User: A tryptophan on a target helix sits amid the largely nonpolar site where this 64-residue minibinder is modelled. The target is an AraC effector-binding domain-containing protein from an unclassified Methylibium, possibly just one domain of it.

Target sequence: MDDVTILQFPATRVAYLRHVGPYGSPAISQTWLRFSAWAAQRGLFQPDRRVLGAAQDRPPFTAPEQCRYDCCVEVDAAFQPEADVAVQVLPGGPYACVRYSGAGIAALHQAWSRLFREWLPASGRQATDGPALEWYDRPMEIDVKTGYLTCLLCVPLQAM

Starting binder: METKEELLEKIKKFVKELKELKKSEDEEGYDEKFFKLIVKIFYLARAAQKKGLGKEFYELIKEL

Predicted structure:
């Protein structure tokens, strides 16, 4: 696993919409569709605000139908929960991050697997039980043409 | 420079494309095809917000 970078993230207050069910399900994309439309209506996409997917669970330790995936956008302290959209603080601290760019669910799962099963054991670091993050950090204009999804895959690390 | 009208037509085309894809939900390759639409979702949501079409985007999407 080349190009893994350890980045320091601040604790991040997010509005989120939660999906419960197997990771990799098309239903997560439908949750993103609903959440993105809701957020766009409210003007929540800003250049200095992070947009993230947060995988709260670790299969197989959590049954696939119980796994939680949160579609997140960073919000300020004034934002209040409404309907299905809640608020949480994603933990700050060091994260092992790698760039993912690809067109398929299988390739995305392989990238996560290499980070957890290859890089992390070889690194001498340990993950926390906090959420693993997909940080959608780049403008999408280039990727629309190819259909590639580009994001940082981020594993939270225990302090050294 | 994309106009509001041009963007709204892109959104309607995307909604039509998504409805058509859902008809093939049981077919091989559905999950991969649907996954590829996520990039369009992220792009269109931001574009709609920027052009003041967030409400229109939401109204068209909520019927899916």

How do they fit together?

Advisor: The binder's second helix runs past that tryptophan, target W32, while its third lies against target A37, W38 and Q41. Every structure and outcome here is computed, not measured. Each candidate is compared with the baseline, the best design so far.

User: Is A45→Q/Q49→R a favourable change for binding?

Advisor: No, it is predicted to be very unfavourable. In the baseline's second helix, A45 rests against target S36, and Q49 hydrogen-bonds to the backbone of target L44 and F45. Both replacements add bulk, but the candidate cannot be placed reliably, so its contacts are unknown.

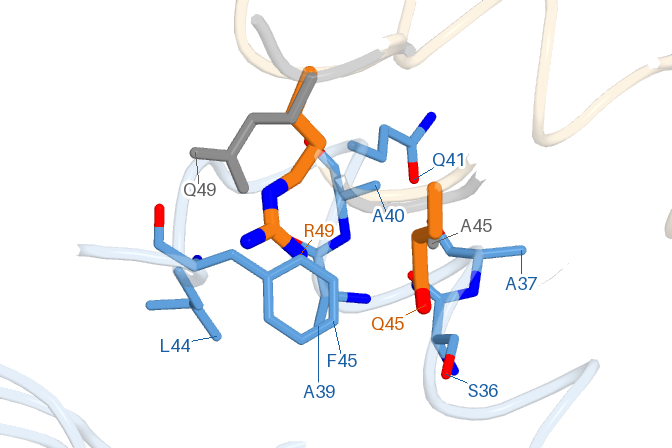
A45→Q/Q49→R laid onto the baseline pose near target S36, L44 and F45, with old side chains gray, new ones orange and target residues blue. These views use one predicted model apiece and draw its polar contacts as dashes; some don't hold up in repeat predictions, and the text doesn't count them.

User: Is V39→K neutral?

Advisor: No, it is predicted to be detrimental. Binder V39, in the second helix, touches target D143, V144 and L149. Lysine keeps L149 and hydrogen-bonds to the target's G147 backbone, but leaves D143 and V144. A compact nonpolar side chain probably suits this patch better.

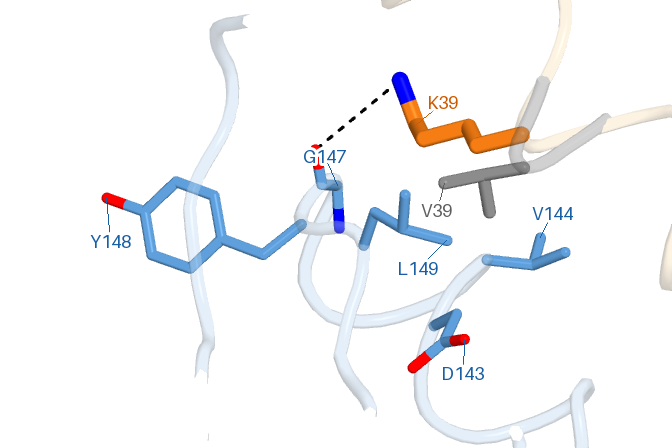
V39→K beside target D143, V144, G147 and L149.

User: Does G54→R strengthen, weaken or preserve binding?

Advisor: It weakens it greatly, by this estimate. Binder G54, in the third helix, only grazes target A37, A40 and Q41. No dependable pose emerges with arginine, perhaps because the helices pass too closely for a long side chain.

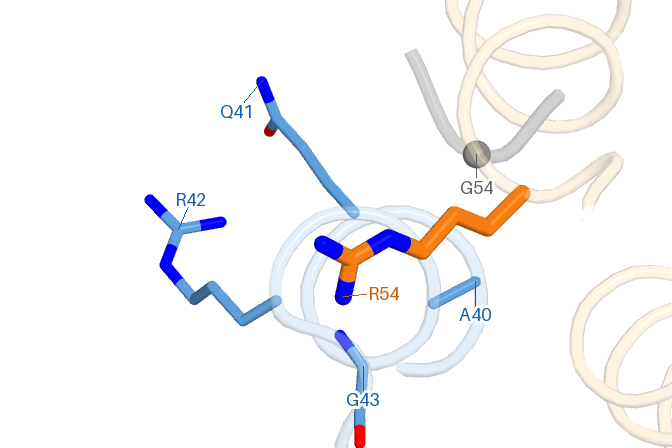
G54→R near target A40 and Q41.

User: Is R46→L/G54→Y harmful or helpful?

Advisor: Very harmful, the prediction says. Binder R46, in the second helix, normally lies against target F45. Leucine shortens it and removes its charge, while tyrosine puts a ring where glycine was. The pose becomes uncertain, and neither replacement can be blamed separately.

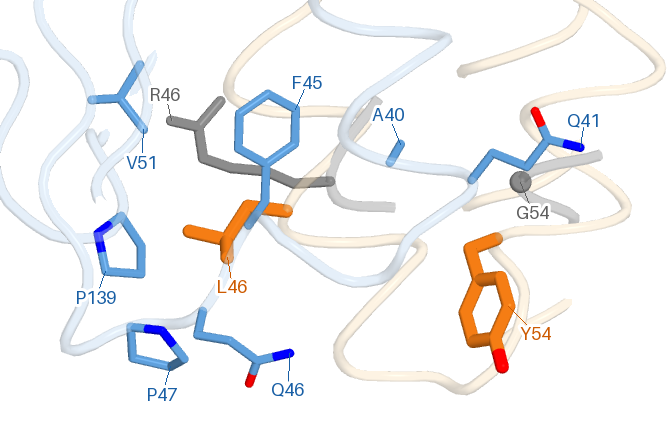
R46→L/G54→Y near target A40, Q41 and F45.

User: Does Q49→R alone make the binder stick better?

Advisor: No, predicted binding is much worse, with no trustworthy pose. Besides its backbone hydrogen bonds, binder Q49 nestles against target A40, G43 and F45. Its amide can both donate and accept hydrogen bonds, whereas arginine's longer side chain only donates, which may spoil the fit to this loop.

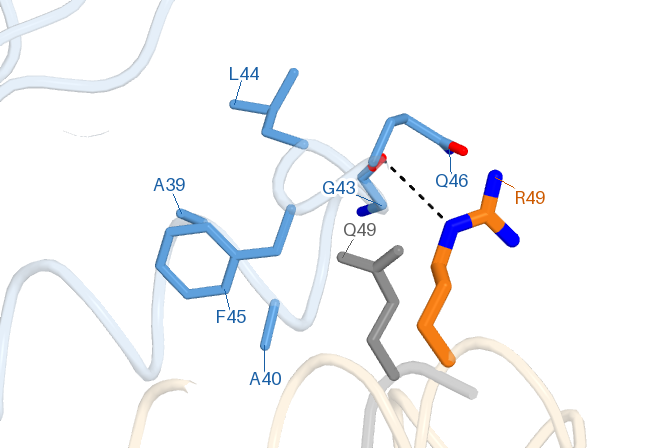
Q49→R beside target A40, G43, L44 and F45.

User: Would L18→P/L64→I be favourable?

Advisor: No, the prediction is unfavourable. Binder L18, in the first helix, and L64, at the chain's end, both skim target L33. P18 meets target Q30 and L33, while I64 makes no lasting contact. Binder D31 also leaves target P26, and binder E32 leaves target G104 and I105. Proline may distort the helix, though its effect is not isolated.

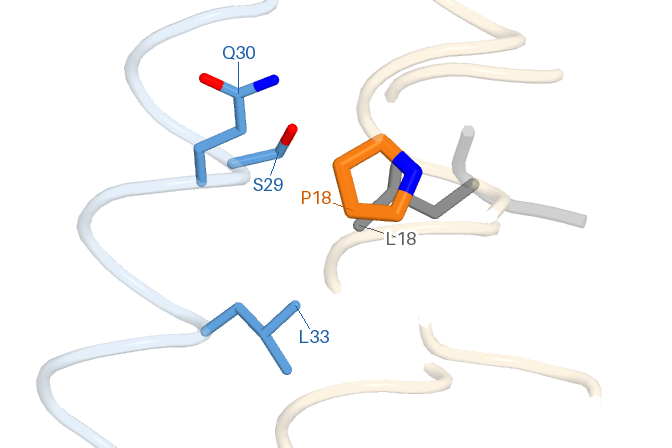
L18→P near target Q30 and L33, with the old binder laid onto the new pose.

User: Is G54→D neutral for binding?

Advisor: No, it is computed to be strongly detrimental, and the pose is unresolved. An acid fares as poorly as a base opposite target A40 and Q41, which points to crowding more than charge.

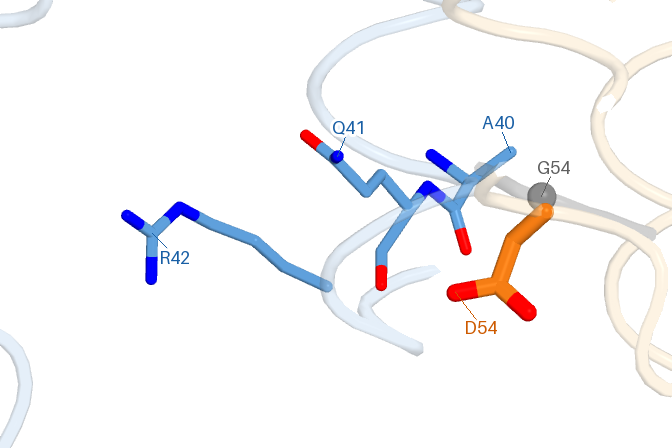
G54→D laid onto the baseline pose near target A40 and Q41.

User: What is your best estimate for D31→G?

Advisor: It strengthens predicted binding, so this candidate becomes the baseline. Binder D31, early in the second helix, leans on target P26, which glycine scarcely reaches. Binder F34 also leaves P26, while binder L18 settles against target L33. Removing a charge beside a nonpolar proline may help, but the contacts offer no clear explanation.

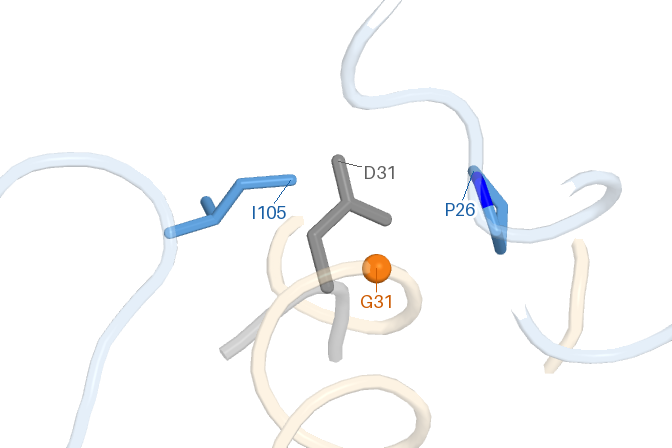
D31→G near target P26 and I105.

User: Does F34→I/R46→Y help or harm?

Advisor: It harms predicted binding. In the second helix, binder F34 covers target S29 and Q30, whereas isoleucine touches P26 instead. Y46 keeps target F45 and adds M140, but binder F42 loses M140. The tyrosine may displace its neighbour, or the lost ring at 34 may matter; the pair cannot tell us which.

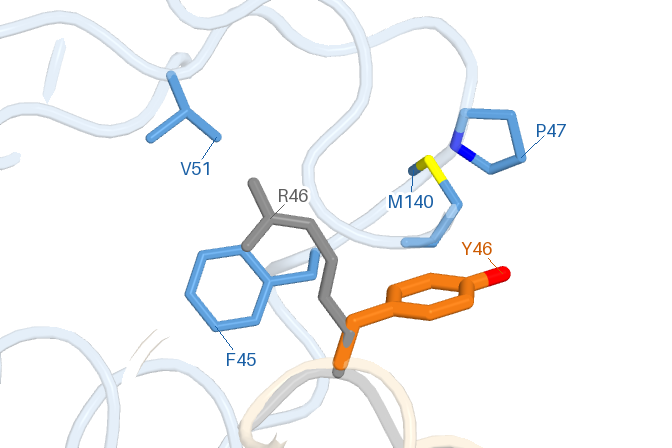
R46→Y beside target F45 and M140.

User: Does G54→W give a tighter grip?

Advisor: No, the modelled grip is far poorer, with no credible pose. Tryptophan offers plenty of nonpolar surface, but the gap glycine leaves beside target A40 and Q41 appears too narrow for it.

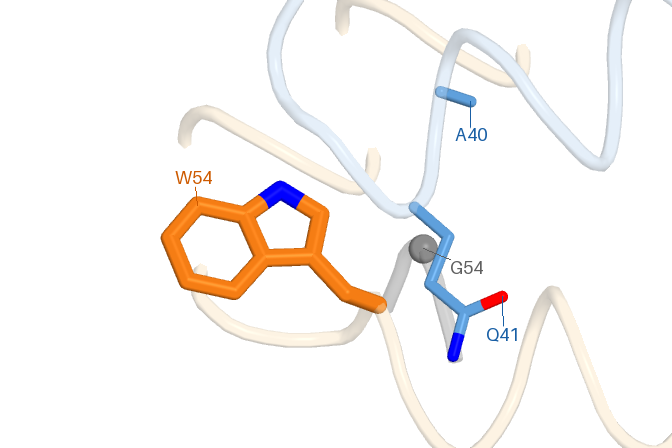
G54→W near target A40 and Q41.

User: Is A45→G a favourable replacement?

Advisor: No, it is expected to be highly unfavourable. In this baseline, the methyl of binder A45 fits against target S36 and F45. Glycine loses S36 and merely brushes A40 and F45. It probably leaves a cavity, and may also loosen the helix.

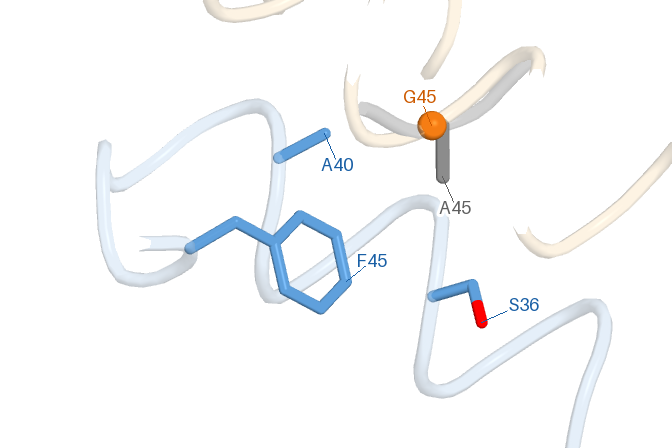
A45→G beside target S36, A40 and F45.

User: Is I41→H neutral?

Advisor: Yes, about neutral in the prediction, so the baseline stays. Binder I41, in the second helix, contacts target L33. Histidine keeps that, reaches target W32 and hydrogen-bonds to S36. However, binder F35 loses target A103 and L108, and binder L18 loses L33. Gains and losses may cancel.

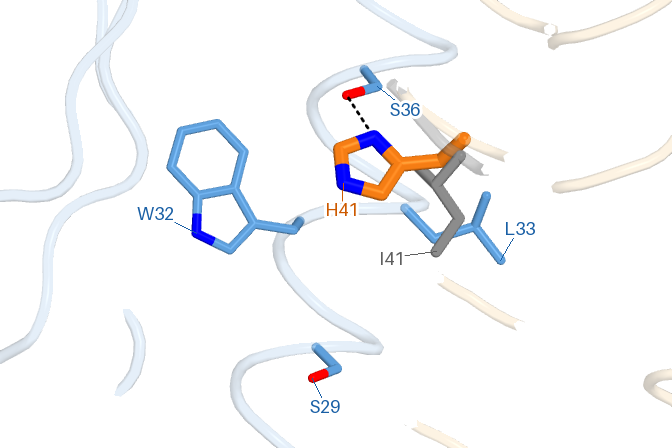
I41→H among target W32, L33 and S36.

User: Would F42→Y/R46→K strengthen, weaken or preserve binding?

Advisor: Weaken it sharply, by this estimate. Binder F42, midway along the second helix, sits among target W32, Y136, M140 and L149. Tyrosine keeps Y136 and M140 but trades W32 and L149 for F45 and V51, while K46 still meets target F45. The added hydroxyl may push the ring out of its nonpolar pocket, though lysine could share the blame.

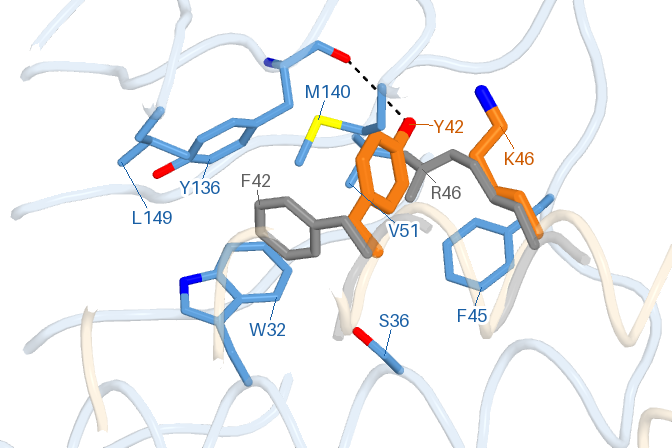
F42→Y/R46→K among target W32, F45, V51, Y136, M140 and L149.

User: With D31→G in place, is Q49→R harmful or helpful?

Advisor: Severely harmful in the model, and again the binder cannot be placed with confidence. Glutamine's hydrogen bonds to the backbone of target L44 and F45 seem to matter in both backgrounds.

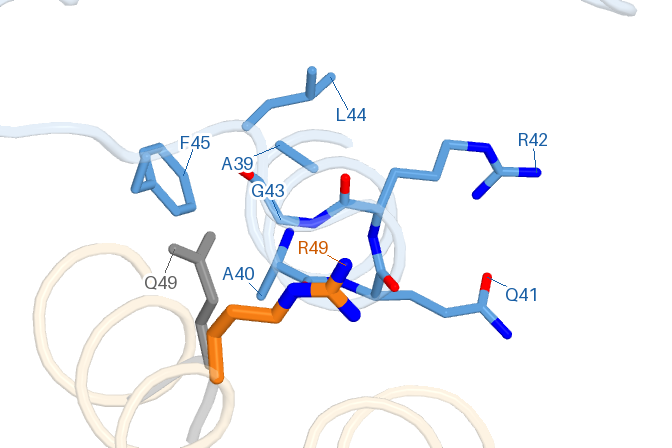
Q49→R laid onto the baseline pose near target G43, L44 and F45.

User: Does I38→A/I41→L make the binder hold on better?

Advisor: Yes, predicted binding improves, and this becomes the baseline. Binder I38, in the second helix, touches target W32 and L149; alanine meets L33 instead, as does L41. Binder E32 gains a hydrogen bond to the target's A106 backbone, binder F34 regains target P26, and binder Y43 reaches target L149, although binder F35 loses target A103 and L108. Shedding β-branched side chains may steady the helix and let it reseat, but the credit belongs to the pair.

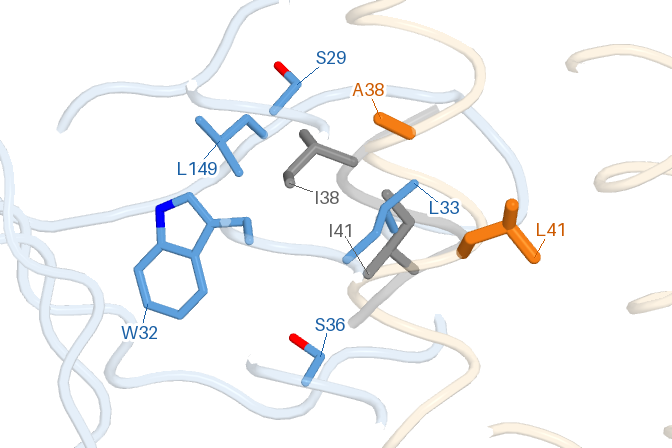
I38→A/I41→L near target W32, L33 and L149.

User: Is E32→D/F34→I favourable?

Advisor: No, it is computed to be unfavourable. Binder E32, early in the second helix, lies against target G104 and I105 and hydrogen-bonds to the backbone of I105 and A106. The shorter aspartate keeps only the I105 bond. Binder I34 keeps target P26 but loses S29 and Q30. Both replacements shorten the binder's reach, so either could be responsible.

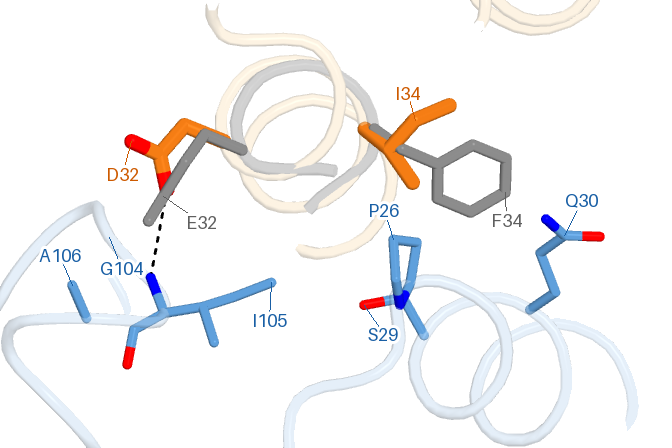
E32→D/F34→I near target P26, S29, Q30, I105 and A106.

User: Which design comes out best overall?

Advisor: The one carrying D31→G/I38→A/I41→L, which has a confidently modelled interface and is predicted to bind better than the start.

Final binder: METKEELLEKIKKFVKELKELKKSEDEEGYGEKFFKLAVKLFYLARAAQKKGLGKEFYELIKEL

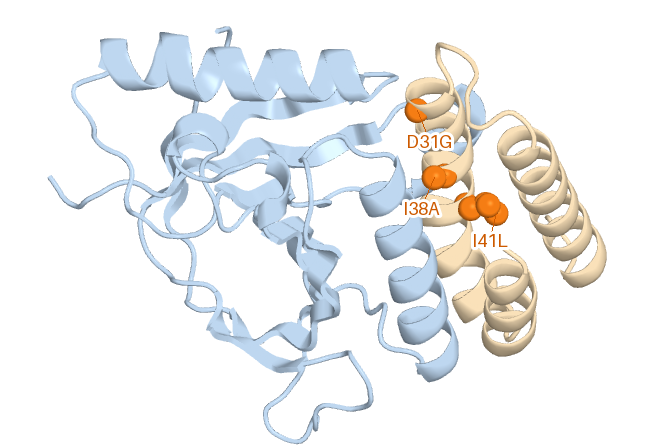
The whole final complex, with the target pale blue, the binder pale orange and side chains that differ from the start as orange spheres.

User: What does this target want from a binder?

Advisor: The predictions favour a mostly nonpolar helix with a polar anchor toward each end: binder E32 at the target's I105 and A106 backbone, and binder Q49 at its L44 and F45 backbone. Between them, binder F42 sits by target W32, Y136 and L149, binder F35, V39 and Y43 also meet L149, and binder F34 covers target P26, S29 and Q30. Binder F57, Y58 and I61 add contact around target A37, though they go untested.

Small residues are favoured elsewhere on the binder: glycine at 31 and 54, alanine at 45, and alanine at 38 paired with leucine at 41, where histidine is tolerated on the earlier baseline.

The predictions argue against bulky or charged residues at 54, arginine at 49, glycine at 45 and lysine at 39. Proline at 18, aspartate at 32, isoleucine at 34 or 64, tyrosine at 42, glutamine at 45 and replacements of R46 appear only in losing pairs, so the case against each is less certain.